# Tuning a nanobody against a plasmid stabilization protein

A binding site that mixes greasy and charged side chains poses a chemical problem: a binder must cover the nonpolar surface without stranding the polar groups away from water. The target here, a plasmid stabilization system protein from the Patescibacteria group, offered such a site, mostly helical and bordered by a strand.

Target sequence: MQHFLSKQFEKSFSKLSRGVKSKAIGQLTIFVVDHMDVRLNNHSLAGKWSNYRSINITGNIRAIYIEVNENTARFVDIGSHPKLYG

Starting nanobody (VHH) sequence: QVQLQQSGGGLVQAGGSLRLSCAASGRTFRYLNMGWFRQAPGKEREFVGGIRATDGSTTYADSVRGRFTISRDDAKATVYLQMNSLKPEDTAVYYCATTLPGLRISRESNVAIWGQGTQVTVSS

Backbone model:
């Protein structure tokens, strides 16, 4: 799966702790290889985030993306559950 | 988890050369943008150069352009920093670094994983 990261995602990522950033590398690399890998807990979202999908970064940190087409994802934000869904 | 293991470094006379190595653990190396930073005593850490995973393109700080070369070996999961025409001002601890695919390695705030650091000392 090809992907690109929005400016908002980059801004949010820069504020994360070093440990969370390290886990994000692992999870995004899994996503590039196989975006439906069970370790990602990839699932569709509703409400505010209708048409978007989520993958897990840590127990409470998620990365939110939308499929631009069958093979391309745009990541739009990353953060804790309350920050993203609250 | 990706871990970065550095090797190389040491003491060299001005005008000499050194090559630093940074080996990445795991099977994800080919997806990682890689870079090098350095920190001289009493100074803030600064970007030295980086190499993009997607196309192998390189970027260098002005202070090292033309003297330092970054390359990668996907088979060995290793990135190299070839340092030529070394100056006493190049004396620092050198760190390899990586960030998410798609983020600029040149921004320290984007760095997610650091190597342990390697001392380079250039005597006059």
């Amino acid at each position: 799966m090809q992907h690109f990261l929005s400016k908002q995602f980059e801004k949010s990522f820069s504020k994360l702790s070093r440990g969370v950033k390290s886990k994000a590398i692992g999870q995004l690399t899994i996503f590039v290889v196989d975006h439906m890998d069970v370790r990602l807990n990839n699932h569709s979202l509703a409400g505010k985030w209708s048409n978007y999908r989520s993958i897990n970064i840590t127990g409470n940190i998620r990365a939110i993306y939308i499929e631009v087409n069958e093979n391309t994802a745009r990541f739009v934000d990353i953060g804790s559950h309350p920050k993203l869904y609250g | 988890q990706v871990q970065l293991q550095q090797s190389g470094g040491g003491l060299v006379q001005a005008g000499g050369s050194l090559r630093l190595s940074c080996a990445a653990s795991g099977r994800t190396f080919r997806y990682l943008n890689m870079g090098w930073f350095r920190q001289a005593p009493g100074k803030e850490r600064e970007f030295v150069g980086g190499i993009r995973a997607t196309d192998g393109s390189t970027t260098y700080a002005d202070s090292v352009r033309g003297r330092f070369t970054i390359s990668r070996d996907d088979a060995k999961a290793t990135v190299y920093l070839q340092m030529n025409s070394l100056k006493p001002e190049d004396t620092a601890v050198y760190y390899c670094a990586t960030t998410l695919p798609g983020l600029r390695i040149s921004r320290e705030s984007n760095v997610a994983i650091w190597g342990q650091g390697t001392q380079v000392t250039v005597s006059s």

All structures and changes in binding were computed, not measured in a laboratory. Residues are numbered sequentially along each chain, rather than by an antibody scheme.

In the starting model, the binder's CDR3 loop laid Leu100 and Leu103 on a hydrophobic patch around target Leu5 and Phe13, while CDR1 touched target Thr29, Val32 and Val33. This design served as the first lead, and each trial was built on the current lead and compared with it.

## Trial 1: Val28, Arg31 and Phe103

The binder received valine in place of Thr28, arginine in place of Tyr31 and phenylalanine in place of Leu103. The modelled interaction got weaker, and the changes were dropped.

In CDR1, Thr28 and Tyr31 had shared target Thr29, with the tyrosine also covering target Val32 and Val33. Binder Leu103 had rested against target Leu5, Glu10 and Phe13. Arginine may have been a poor partner for the valines, but the variant had no reliable pose to show this.

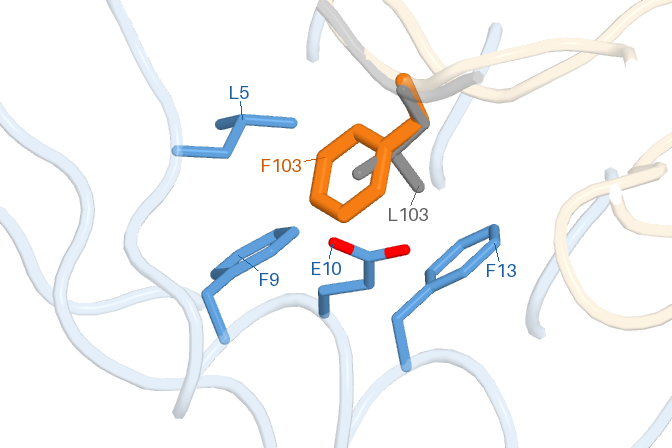
Phenylalanine in place of binder Leu103 near target Leu5, Glu10 and Phe13, with the old side chain gray, the new one orange and target residues blue. Dashes in these pictures mark polar contacts in a single prediction; a bond that most other predictions lack is treated as absent in the text.

## Trial 2: Ala28, Gly100 and Lys102

Alanine in place of Thr28, glycine in place of Leu100 and lysine in place of Gly102 made the modelled interaction much weaker.

Binder Leu100 had nestled among target Leu5, Phe9, Phe13, Ala24, Ile25 and Leu28. Glycine has no side chain to fill that space, a plausible cause of the loss, although the changes came together and the resulting pose was uncertain.

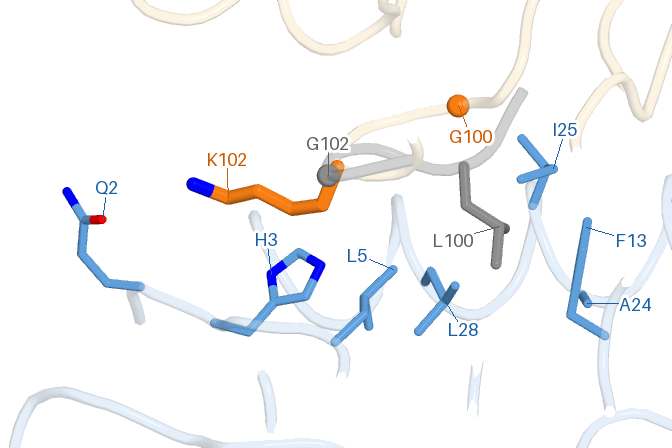
Glycine in place of binder Leu100 and lysine in place of Gly102, near target Leu5, Phe13 and Ile25.

## Trial 3: Arg28, Leu101 and Ser102

With arginine in place of Thr28, leucine in place of Pro101 and serine in place of Gly102, the modelled interaction weakened sharply.

The backbone of binder Pro101 had hydrogen-bonded to target His3, and Gly102 had grazed target Leu5. Replacing a proline and its neighboring glycine could have reshaped CDR3, while arginine added bulk near target Thr29. No dependable pose distinguished these possibilities.

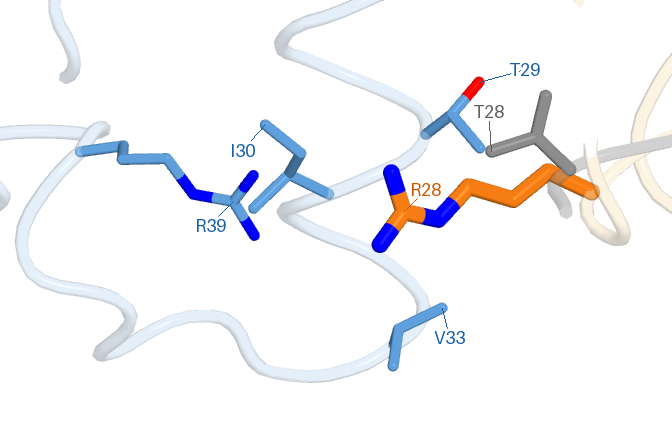
Arginine in place of binder Thr28, near target Thr29, Val33 and Arg39.

## Trial 4: Tyr99, Leu101 and Thr113

This trial put tyrosine in place of Thr99, leucine in place of Pro101 and threonine in place of Ile113, all in CDR3. The result was a weaker modelled interaction.

Binder Thr99 had only brushed target Phe13 and Ile25, whereas Ile113 had leaned on target Ser22 and Ile25. The smaller, more polar threonine may have covered that helix less well, but the variant could not be placed with confidence.

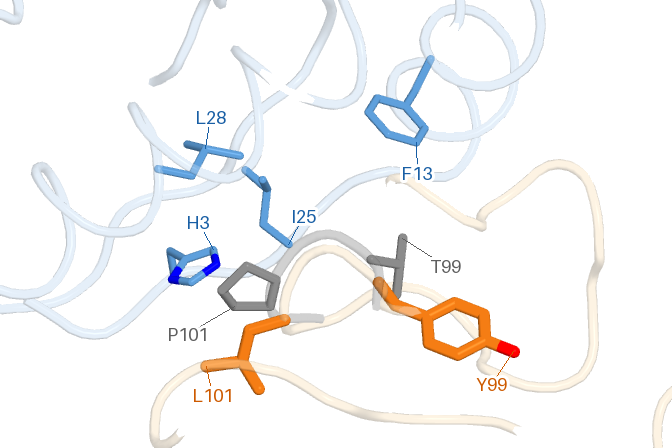
Leucine in place of binder Pro101 and tyrosine in place of Thr99, near target His3, Phe13 and Ile25.

## Trial 5: His103

Histidine in place of Leu103, with no other change, left the modelled interaction far weaker.

The leucine had lain against target Leu5, Glu10 and Phe13. Although the new contacts were unresolved, this isolated change suggested that a polar ring suited the largely hydrophobic spot poorly.

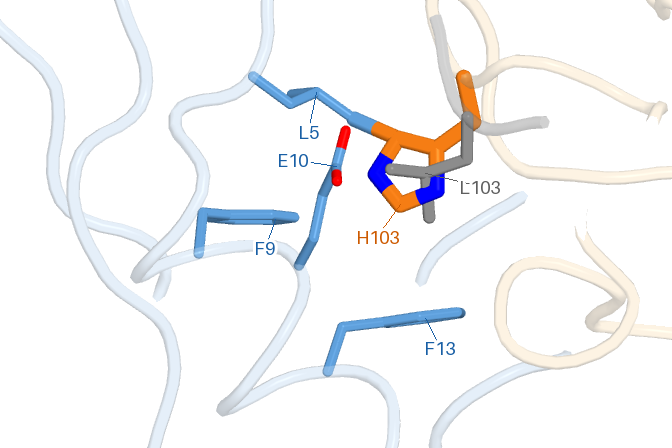
Histidine in place of binder Leu103, near target Leu5, Glu10 and Phe13.

## Trial 6: Ser28, Asn103 and Phe110

Serine in place of Thr28, asparagine in place of Leu103 and phenylalanine in place of Asn110 together weakened the modelled interaction.

Binder position 103 again became polar, and CDR3 gave up the asparagine that had hydrogen-bonded to target Glu10. The result was consistent with a need for a nonpolar residue at 103, but no trustworthy pose emerged and no single change could be blamed.

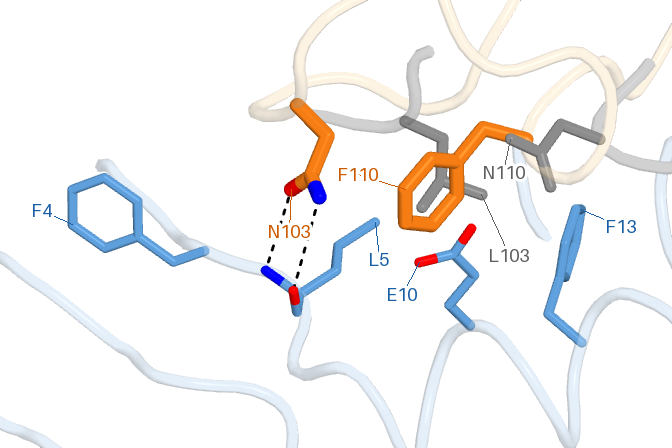
Asparagine in place of binder Leu103 and phenylalanine in place of Asn110, near target Leu5, Glu10 and Phe13.

## Trial 7: Leu102, Trp110 and Trp111

CDR3 took leucine in place of Gly102, tryptophan in place of Asn110 and tryptophan in place of Val111. A much weaker modelled interaction followed.

Binder Gly102 and Val111 had made only glancing contact, with target Leu5 and Lys21 respectively. Light contact need not mean spare room, and adjacent tryptophans may have crowded the loop, though its new position was unclear.

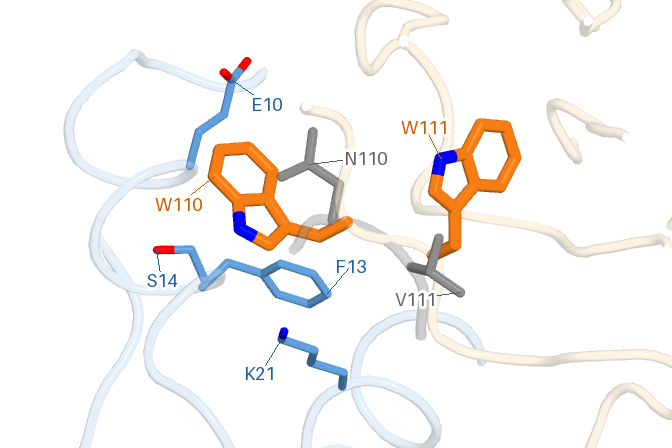
Tryptophans in place of binder Asn110 and Val111, near target Glu10, Ser14 and Lys21.

## Trial 8: Asp112

Aspartate in place of Ala112 greatly weakened the modelled interaction, so the starting design remained the current lead.

This CDR3 alanine had fitted against target Lys21 and Ile25. A nearby lysine might seem to invite an acid, but a carboxylate is costly to strip of water in a snug space. With no reliable pose, that explanation remained an inference.

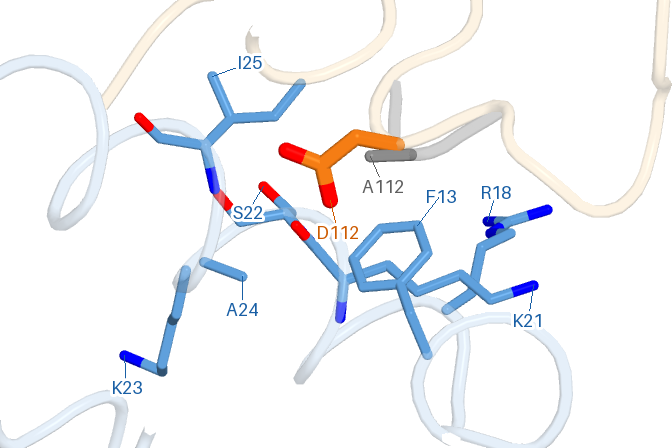
Aspartate in place of binder Ala112, near target Lys21 and Ile25.

## Trial 9: Phe100

Phenylalanine in place of Leu100 made the modelled interaction stronger, and this variant became the current lead.

The ring kept leucine's contacts with target Leu5, Ile25 and Leu28, and traded Phe9, Phe13 and Ala24 for His3 and Val32. Its broad nonpolar face probably bridged the target's strand and helix more effectively.

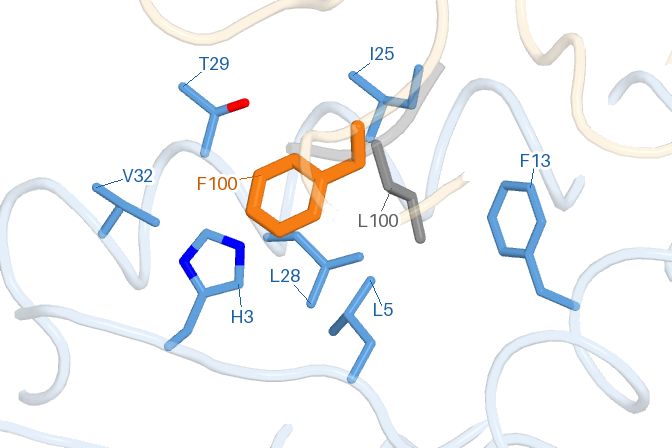
Phenylalanine in place of binder Leu100, near target His3, Ile25, Leu28 and Val32.

## Trial 10: His28, Tyr102 and Tyr110

Next came histidine in place of Thr28, tyrosine in place of Gly102 and tyrosine in place of Asn110. The modelled interaction became far weaker.

Binder His28 still met target Thr29, Tyr102 reached target His3, and Tyr110 replaced the hydrogen bond to target Glu10 with packing against Glu10 and Ser14. Elsewhere, binder Phe100 left target Val32 for Phe9 and Phe13, Tyr31 lost target Thr29, and Pro101 lost its backbone bond to target His3. The added rings seemed to gain contacts by disturbing existing ones.

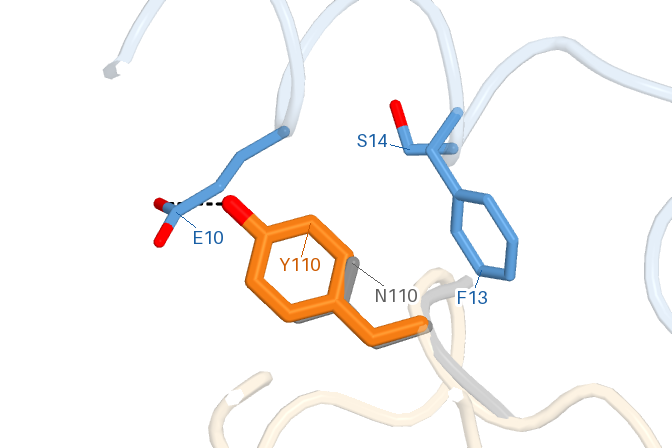
Tyrosine in place of binder Asn110, near target Glu10, Phe13 and Ser14.

## Trial 11: Asn98, Trp100 and Arg101

With asparagine in place of Thr98, tryptophan in place of Phe100 and arginine in place of Pro101, the modelled interaction strengthened. All three CDR3 changes were carried forward.

Binder Trp100 hydrogen-bonded to target His3 and lay against His3, Ile25, Leu28, Thr29 and Val32. Binder Arg101 lacked proline's backbone bond and only skimmed target His3 and Val32, while Asn98 made no lasting contact. In CDR1, Thr28 gained target Ile25 and Tyr31 lost target Val33. The indole offered a tempting explanation, but this trial did not isolate it.

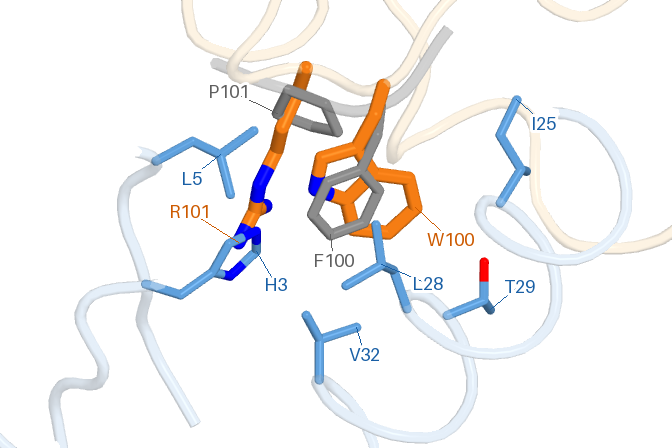
Tryptophan in place of binder Phe100 and arginine in place of Pro101, near target His3, Leu28 and Val32.

## Trial 12: Asn31, Tyr32 and Gln98

Asparagine in place of Tyr31, tyrosine in place of Leu32 and glutamine in place of Asn98 produced a much weaker modelled interaction.

Binder Tyr31 had covered target Thr29 and Val32, but asparagine scarcely reached the valine. Binder Tyr32 kept leucine's contact with target Ile25 and added a hydrogen bond to Thr29. Target Ile25 also gained binder Ile113 and a faint touch from Gln98, while losing Thr28. The lost aromatic cover at position 31 may have outweighed the gains.

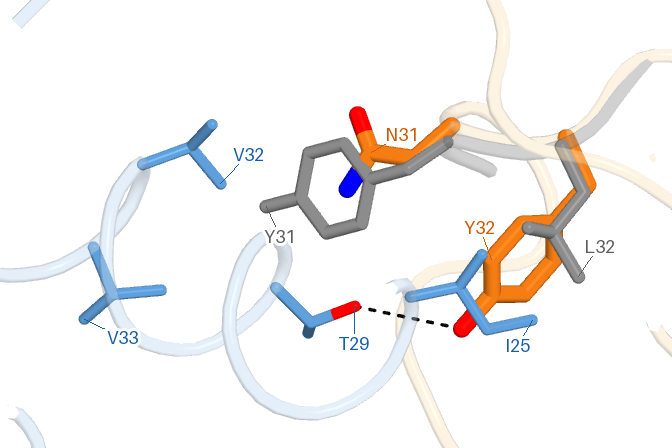
Asparagine in place of binder Tyr31 and tyrosine in place of Leu32, near target Ile25, Thr29 and Val32.

## Trial 13: Leu110

On its own, leucine in place of Asn110 weakened the modelled interaction severely.

Leucine's side chain could not reproduce the hydrogen bond to target Glu10. That bond may have mattered in this particular version of the loop, but no convincing pose was available to establish the cause.

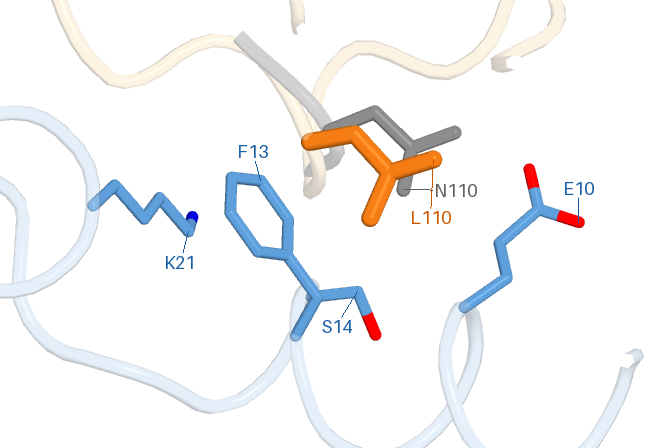
Leucine in place of binder Asn110, near target Glu10, Phe13 and Ser14.

## Trial 14: Met32, Phe101 and Ile103

This variant carried methionine in place of Leu32, phenylalanine in place of Arg101 and isoleucine in place of Leu103. Its modelled interaction was weaker.

Binder Met32 retained target Ile25, Ile103 retained target Leu5, Glu10 and Phe13, and Phe101 settled against target His3. The contacts did not explain the decline.

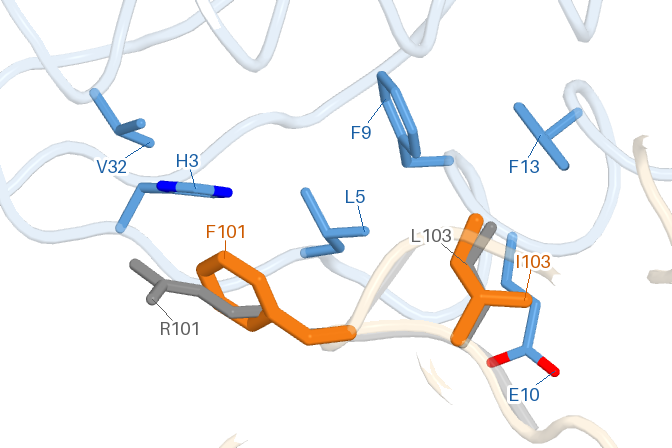
Isoleucine in place of binder Leu103 and phenylalanine in place of Arg101, near target His3, Leu5 and Phe13.

## Trial 15: Phe100

Phenylalanine in place of Trp100 left the modelled interaction essentially unchanged, and the current lead kept its tryptophan.

The smaller ring touched the same target residues without the hydrogen bond to His3. Binder Arg101 perhaps compensated by packing against that histidine and bonding to it through the backbone. Binder Tyr31 regained target Val33, and Thr28 lost target Ile25. An aromatic ring at position 100 thus appeared to matter more than tryptophan's hydrogen bond.

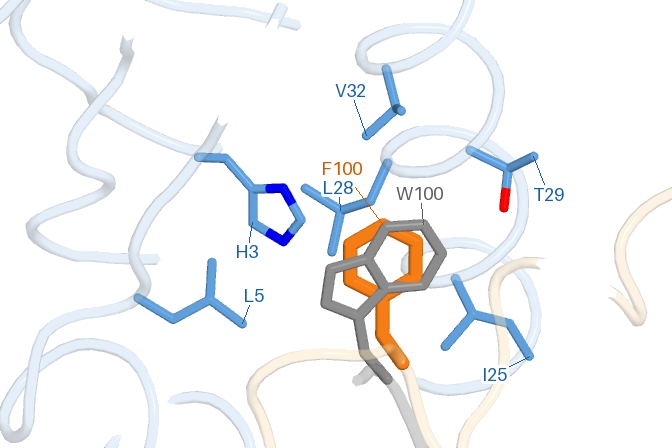
Phenylalanine in place of binder Trp100, near target His3, Ile25, Leu28 and Val32.

## Trial 16: Thr98, Leu101 and Leu110

Threonine in place of Asn98, leucine in place of Arg101 and leucine in place of Asn110 gave a stronger modelled interaction, and all were kept.

Binder Leu101 rested on target His3, which arginine had only grazed. Binder Leu110 lay against target Glu10 and Ser14 without the former hydrogen bond, position 98 still made no lasting contact, and Thr28 lost target Ile25. Since Leu110 alone had been harmful, its effect evidently depended on position 98, position 101 or both, possibly through the shape of the loop.

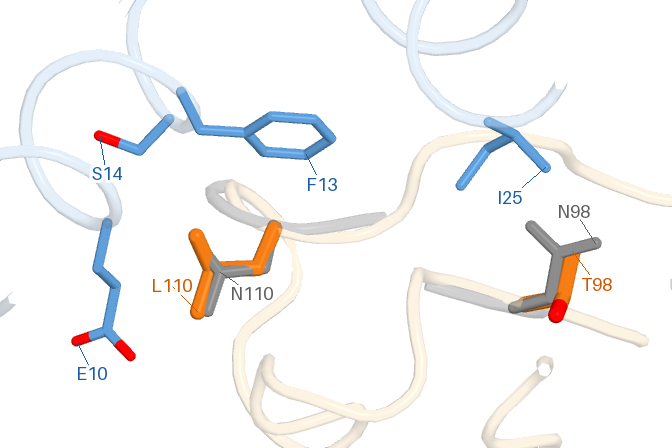
Leucine in place of binder Asn110 and threonine in place of Asn98, with target Glu10, Ser14 and Ile25.

## The design with Trp100, Leu101 and Leu110

Trial 16 gave the best design overall, with a modelled interaction far stronger than at the start.

Final sequence: QVQLQQSGGGLVQAGGSLRLSCAASGRTFRYLNMGWFRQAPGKEREFVGGIRATDGSTTYADSVRGRFTISRDDAKATVYLQMNSLKPEDTAVYYCATTWLGLRISRESLVAIWGQGTQVTVSS

It carried tryptophan in place of Leu100, leucine in place of Pro101 and leucine in place of Asn110. Its confidently predicted interface also included a salt bridge from binder Arg104 to target Glu10, and hydrogen bonds from binder Gln1 to target Ser22 and from the binder's Ser109 backbone to target Lys21.

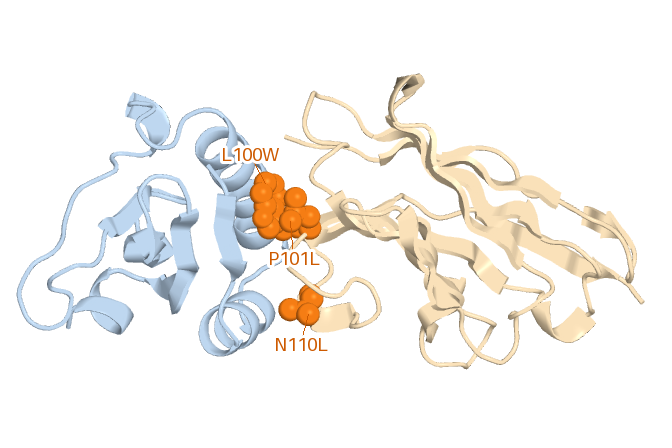
The whole final complex, with the target pale blue, the binder pale orange and side chains that differ from the start as orange spheres.

## What this target wants from a binder

The predictions favored a hydrophobic CDR3 supported by polar contacts. Binder position 100 did best with phenylalanine or tryptophan against target His3, Ile25, Leu28 and Val32. Position 103 favored leucine against target Leu5 and Phe13, and position 112 favored small, uncharged alanine over aspartate beside target Lys21 and Ile25. In CDR1, Tyr31 appeared worth keeping, although it was never changed alone. Leucines at 101 and 110 were favored in combination, in a loop that also carried Thr98 and Trp100.

The predictions argued against a polar residue at 103 or an acid at 112. On the less direct evidence of combined changes, they also disfavored removing the side chain at 100 and adding several bulky residues at once across 102, 110 and 111.